# Fitting a helical minibinder to a DUF2769 protein

The binding site on this DUF2769 domain-containing protein from Methanocella mixes aromatic and aliphatic side chains with amides and charges. A binder must cover the nonpolar surface without stripping water from polar groups and leaving them unpaired. All structures and effects described here come from computation, not from experiment.

Target sequence: MDKFDRTVKELKRLEPQDKARKVQRYLVKCQCPSCPSYTDCAKSDNEGIFCLMGNSFRCINEIKGCNCPACPVESELSMKDDMYCMKGSEFENRYFNNLR

Starting binder, 80 residues: MLEELFEELKKAKSEEEILEVIYKIKKEMFSLLKELSKNPTEENAKLVYSKLDKIRNLVENWGAERGLAKKMEAMFPFFQ

Predicted starting complex, target first:
Amino acid sequence: MDKFDRTVKELKRLEPQDKARKVQRYLVKCQCPSCPSYTDCAKSDNEGIFCLMGNSFRCINEIKGCNCPACPVESELSMKDDMYCMKGSEFENRYFNNLR
Amino acid sequence: MLEELFEELKKAKSEEEILEVIYKIKKEMFSLLKELSKNPTEENAKLVYSKLDKIRNLVENWGAERGLAKKMEAMFPFFQ
């Protein structure tokens, strides 16, 4: 169990209203809207926080840069990957890795 | 709105149809969180949380009926 797993486990222990408030804070801190790879399509569809909620459905198909290494959400949750908007969330990637 | 999305989820048969409805549900969840950010009163927090919890329950039940509970948990973190 790494630091990400411990942090998520602690977040899941919060009262439900505190979890919602915490996720809301992550949404505000998210750097994806300012990322070079973020498109007008993604903005119109209100996409974001891909590291937690999953890859873009159809609005981001090309990487033109990646803000994930500098993103406070990634550092607070001790995530180390990048390009979540194309690859899927940290949770999805860990789920698929465990199937293997 | 939520009821309509859940009925769409029940009707979806292909992986693409299912993913599209899941995307719409996530979009609704993000919209609720953005509304809370604009006016973070205790009353709004209770209302937003109630809607998020309803979404969580519906998605969990849908996944459990189809043997997809762990996949849905991975796709909807923090709301379970």

Binder helix 2 initially runs past target F57, M53, L27 and Q24, helix 3 touches target P16, and helix 4 meets target F91 and Y95. Each mutant is compared with its parent, the best design so far.

## S37A

Binder S37, in helix 2, lies against target Q24 and hydrogen-bonds to it. Replacing it with alanine is predicted to be beneficial.

A37 still touches Q24 and bonds to it through the backbone, while binder P40 and A45 gain contacts nearby. The hydroxyl appears dispensable, and its removal may let this region settle closer. S37A is carried forward.

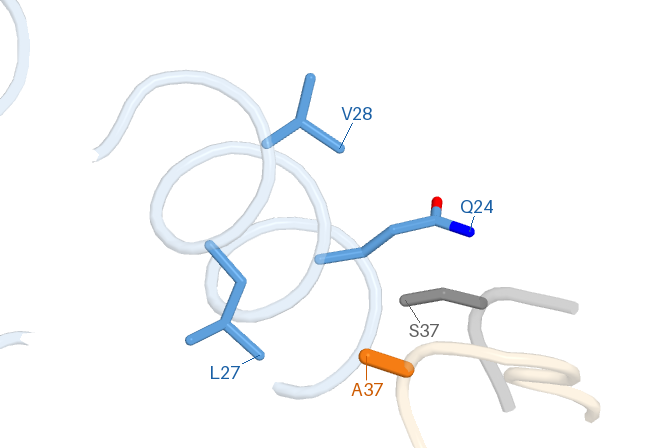
S37A beside target Q24 and L27, with the old side chain gray, the new one orange and target residues blue. Only one of the repeated predictions is pictured each time, with dashes for its possible hydrogen bonds; the text follows the consensus of the predictions, so the two can differ.

## Y23S/K46I

Binder Y23 hydrogen-bonds to target E47 and rests on F57, while binder K46 touches target P16. Together, the mutations are predicted to be neutral.

S23 keeps only the F57 contact, and I46 stays on P16. A salt bridge between binder K27 and target D45 may offset the lost hydrogen bond. The parent is retained.

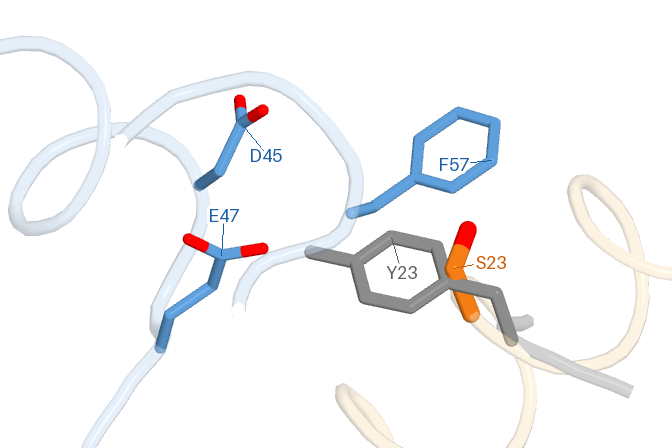
Y23S with target D45, E47 and F57.

## P40W/A74F

Two small binder residues become aromatic: loop residue P40, which touches target A20 and Q24, and A74 in helix 4, which touches target Y95. Predicted affinity decreases.

W40 additionally reaches target R21, and F74 reaches target F91 and E92. However, binder K26 loses its salt bridge to E92, and binder F30 leaves target E47 and M53. The added bulk may displace more valuable interactions.

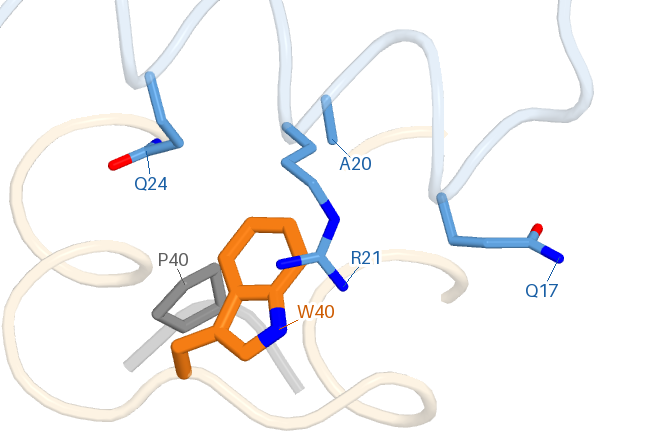
P40W near target A20, R21 and Q24, with the old binder laid onto the new pose.

## K27R/F30S

In binder helix 2, K27 only grazes target D45, whereas F30 covers target L27, M53 and the loop from N46 to I49. This pair of mutations is predicted to be deleterious.

R27 forms a salt bridge with D45, but S30 offers just a hydrogen bond to the N46 backbone. These polar gains probably cannot replace the ring's packing, although neither mutation is tested alone.

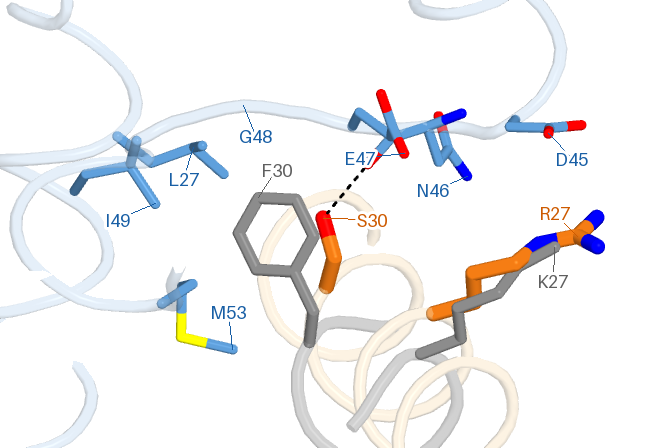
K27R and F30S among target L27, D45, N46, I49 and M53.

## Y23M

Binder Y23, which contacts target E47 and F57, now changes alone to methionine. Predicted affinity increases, and this mutant becomes the parent.

M23 keeps F57 and gives up E47, while binder K27 pairs with target D45. The neutral serine-containing mutant has that salt bridge too, so methionine's advantage may be a longer nonpolar side chain against the F57 ring.

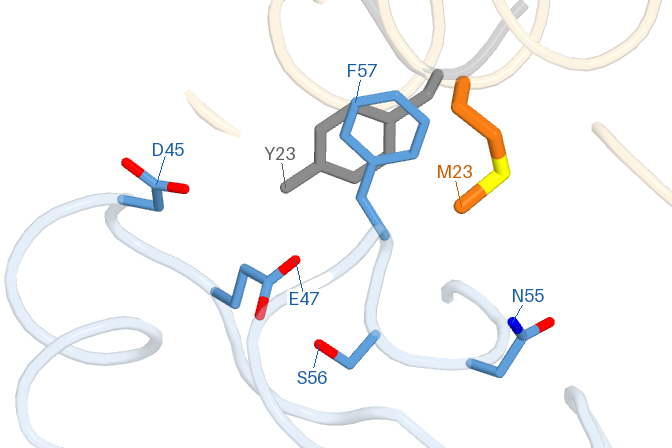
Y23M alongside target E47, N55 and F57.

## A45L/E73D

Binder A45, in helix 3, sits against target P16 and Q17, and binder E73 brushes target K12. The double mutation is predicted to be strongly deleterious.

L45 retains only Q17, and D73 has no stable partner. Leucine may be too large for this close approach, though the shorter acid could also contribute.

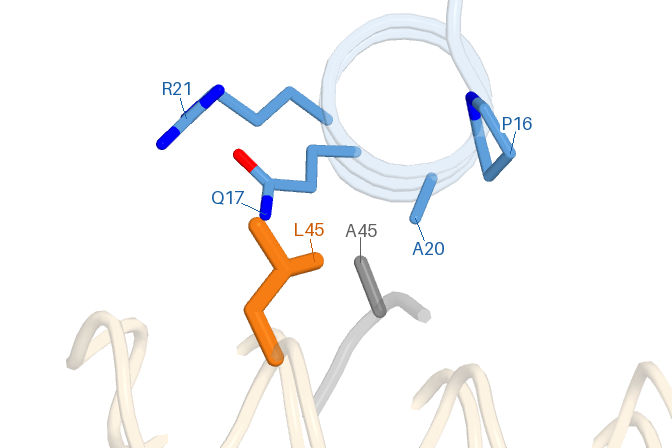
A45L facing target P16, Q17 and A20.

## K26L

Binder K26, in helix 2, donates a hydrogen bond to the backbone of target M53 and forms a salt bridge with target E92. With leucine here, predicted affinity decreases sharply.

The complex can no longer be modelled with confidence, so its new contacts are unknown. Leucine can make neither polar interaction, which suggests that the lysine's ammonium group helps position the binder.

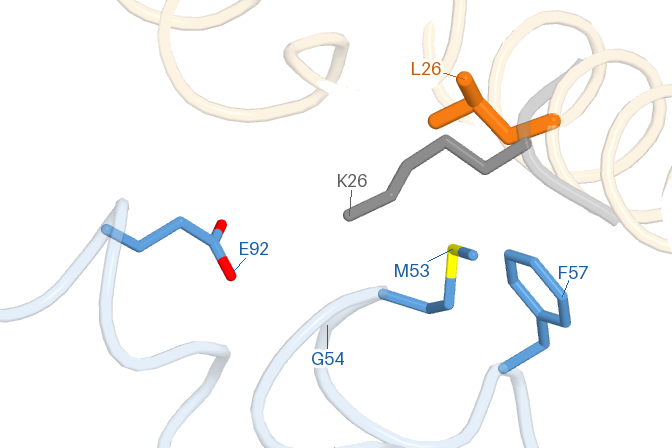
K26L with target M53, G54 and E92.

## E42V/Y49T

In binder helix 3, E42 touches target Q17, and Y49 spans target P16 and K19. Introducing two β-branched residues brings a large decrease in predicted affinity.

V42 makes no lasting contact, and T49 reaches only P16. Shorter reach and the poor helix propensity of both replacements are plausible causes.

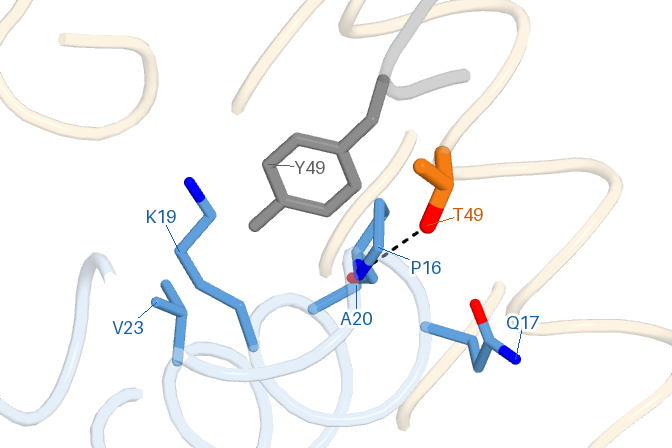
Y49T near target P16, K19 and A20.

## L36Y

Binder L36, in helix 2, rests on target A20. Tyrosine at this position is predicted to be deleterious.

Y36 touches target Q24 as well as A20, but binder A37 loses its backbone hydrogen bond to Q24, and binder A45 leaves target P16. The ring seems to crowd its neighbors.

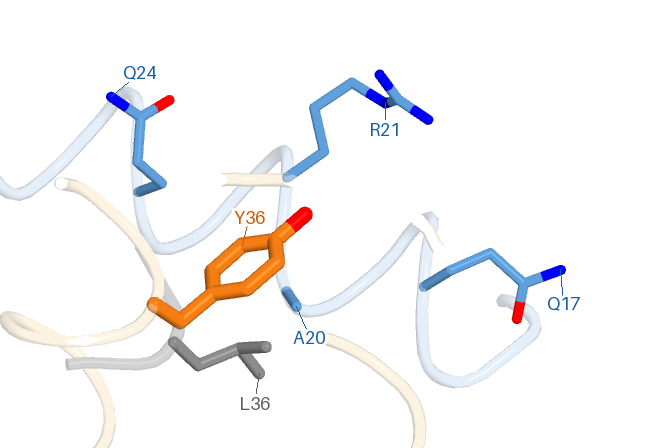
L36Y beside target A20 and Q24.

## F30G/F78Y

Binder F30 lies across target L27, E47, G48, I49 and M53, while binder F78 has no persistent contact in this parent. Predicted affinity decreases steeply in the double mutant.

G30 loses the whole patch. Y78 reaches M53, but binder K26 no longer bonds to that residue's backbone. As with serine, the missing ring is the likely cost, and glycine may also weaken the helix.

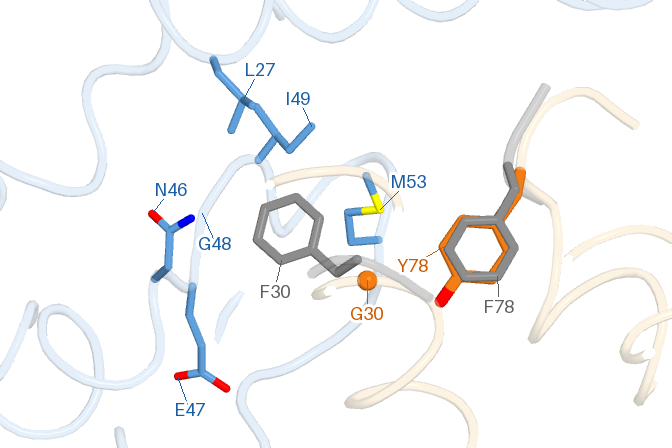
F30G and F78Y around target L27, I49 and M53.

## L33G

Binder L33, a turn beyond F30, contacts target V23. Removing its side chain is predicted to be highly deleterious.

G33 makes only a glancing contact with target L27. This single mutation points to the value of leucine, probably for both hydrophobic burial and helix stability.

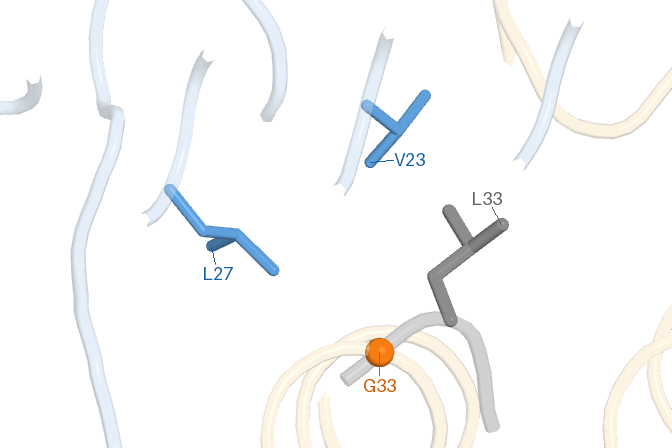
L33G with target V23 and L27.

## S31L/P40L/A45M/E73Y

Binder P40 makes a backbone hydrogen bond to target Q17, and binder A45 touches target P16 and Q17. Binder S31 has no regular partner, and E73 skims target K12. The four mutations together decrease predicted affinity.

L40 trades the hydrogen bond for contact with target A20, which M45 also gains, while L31 and Y73 add nothing. Losing proline's restraint on the loop may outweigh the extra packing.

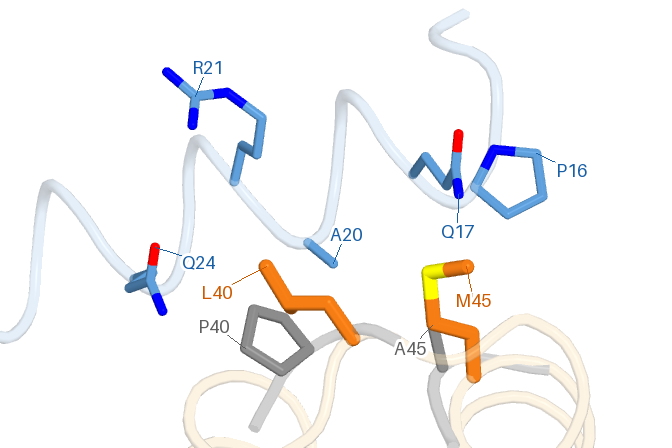
P40L and A45M near target P16, Q17 and A20.

## L36V/A37S/K38E/A45K

Binder L36, A37 and A45 together cover target P16, Q17, A20 and Q24, whereas binder K38 makes no consistent contact. The combination is predicted to be severely deleterious.

V36 shifts from A20 to Q24, S37 lacks the backbone hydrogen bond, and neither E38 nor K45 engages the target. Binder Y49 also loses target P16 and K19, suggesting that helix 3 is displaced.

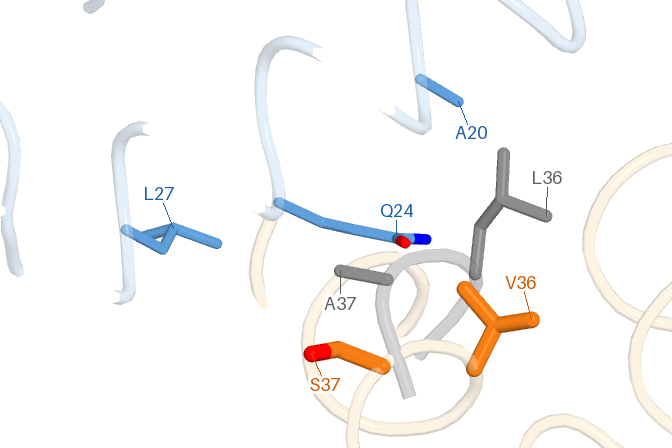
L36V and A37S with target A20, Q24 and L27.

## F30Y/K34R/F79I/Q80K

Binder F30 occupies the patch around target L27 and I49, and binder K34 also touches L27. At the binder's C terminus, F79 contacts target L11, L52 and K19, while Q80 grazes target K12 and K19. Predicted affinity decreases for this mutant.

Y30 and R34 hydrogen-bond to the target backbone at G48 and N46, respectively, and the K80 backbone bonds to K19. Yet Y30 leaves L27 and I49, and I79 leaves L11 and L52. The new bonds apparently do not repay the lost hydrophobic contact.

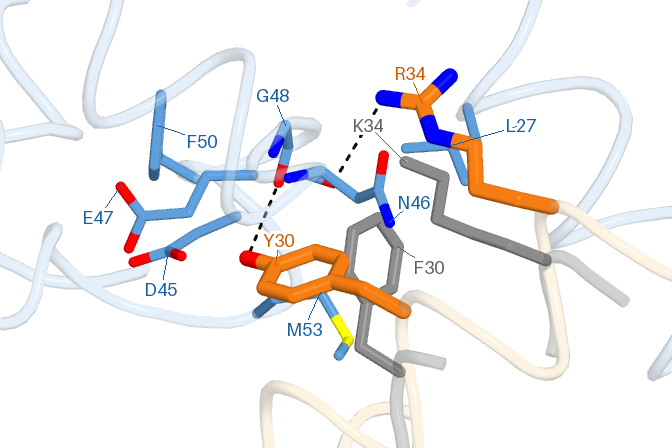
F30Y and K34R beside target L27, N46 and G48.

## E42K/P77F

Binder E42 lies against target Q17, and binder P77, in helix 4, against target F91. The pair is predicted to be beneficial, and both mutations pass into the parent.

K42 scarcely reaches Q17, but F77 covers target V8, K12 and F91, and binder F78 gains target Y26. Broader packing by helix 4 is a likely explanation, though the charge reversal may also help.

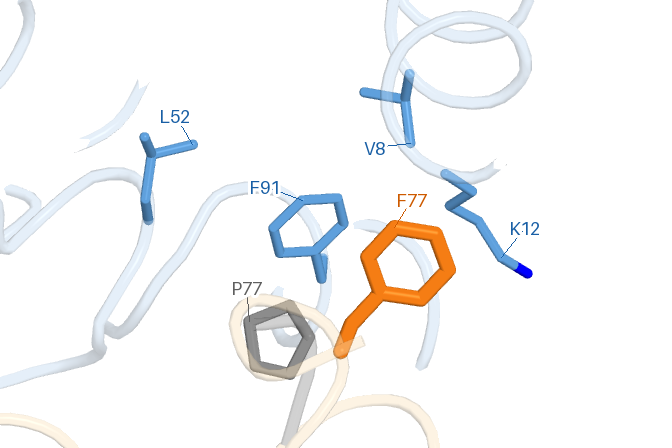
P77F among target V8, K12 and F91.

## E16K/E60I/K71M/F77E

Binder E16 and E60 have no stable target contacts. Binder K71 touches target Y95 and F96, and binder F77 touches target V8, K12 and F91. Predicted affinity increases, so all four mutations are kept.

E77 gives up V8 but retains F91 and forms a salt bridge with K12, while binder F78 gains target V23 and F91. M71 keeps only Y95, and K16 and I60 remain unengaged. The new charge pair may explain the gain, but its contribution is not isolated.

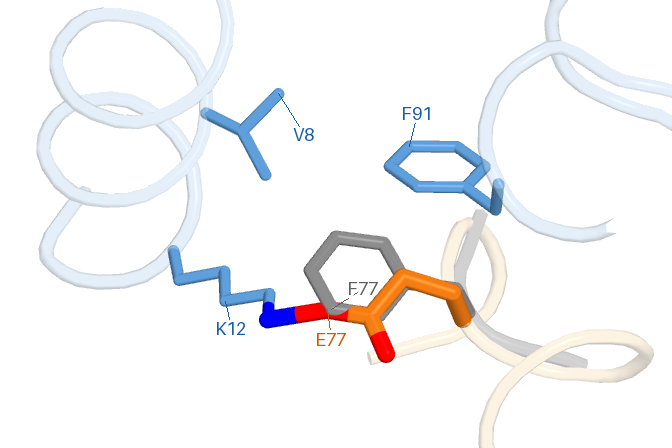
F77E with target V8, K12 and F91.

## The final design: E16K/Y23M/S37A/E42K/E60I/K71M/P77E

The last mutant is the best overall, with a confidently modelled interface and a large increase in predicted affinity over the start.

Final sequence: MLEELFEELKKAKSEKEILEVIMKIKKEMFSLLKELAKNPTKENAKLVYSKLDKIRNLVINWGAERGLAKMMEAMFEFFQ

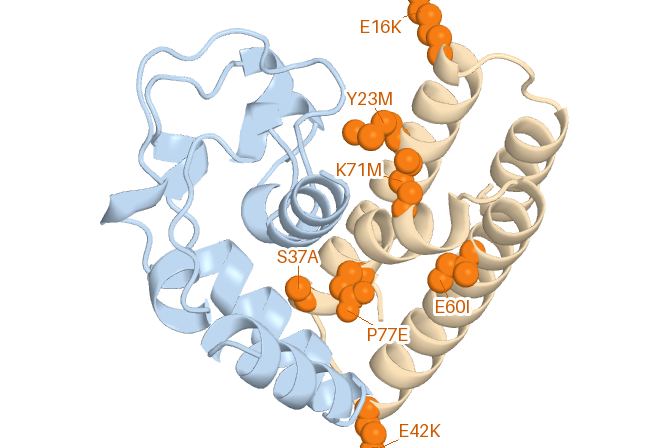
The final complex, with the target pale blue, the binder pale orange and side chains that differ from the start as orange spheres.

## What this target wants from a binder

The predictions favor an interface built on binder helix 2. Lysine at 26 links the backbone of target M53 to target E92, phenylalanine at 30 covers target L27, I49 and M53, and leucine at 33 is much preferred to glycine. Methionine at 23 suits target F57.

Along the target helix from P16 to Q24, the models favor a close fit, with binder A37 and L36 and, on evidence from combined mutations, P40, A45 and Y49. In binder helix 4, they favor F78 against the target's nonpolar surface and a residue at 77 that reaches both target F91 and K12, such as glutamate.

The changes to avoid, by these predictions, are adding bulk at binder positions 36, 40 and 45, removing the charge at 26, and exchanging the packing of F30 for hydrogen bonds.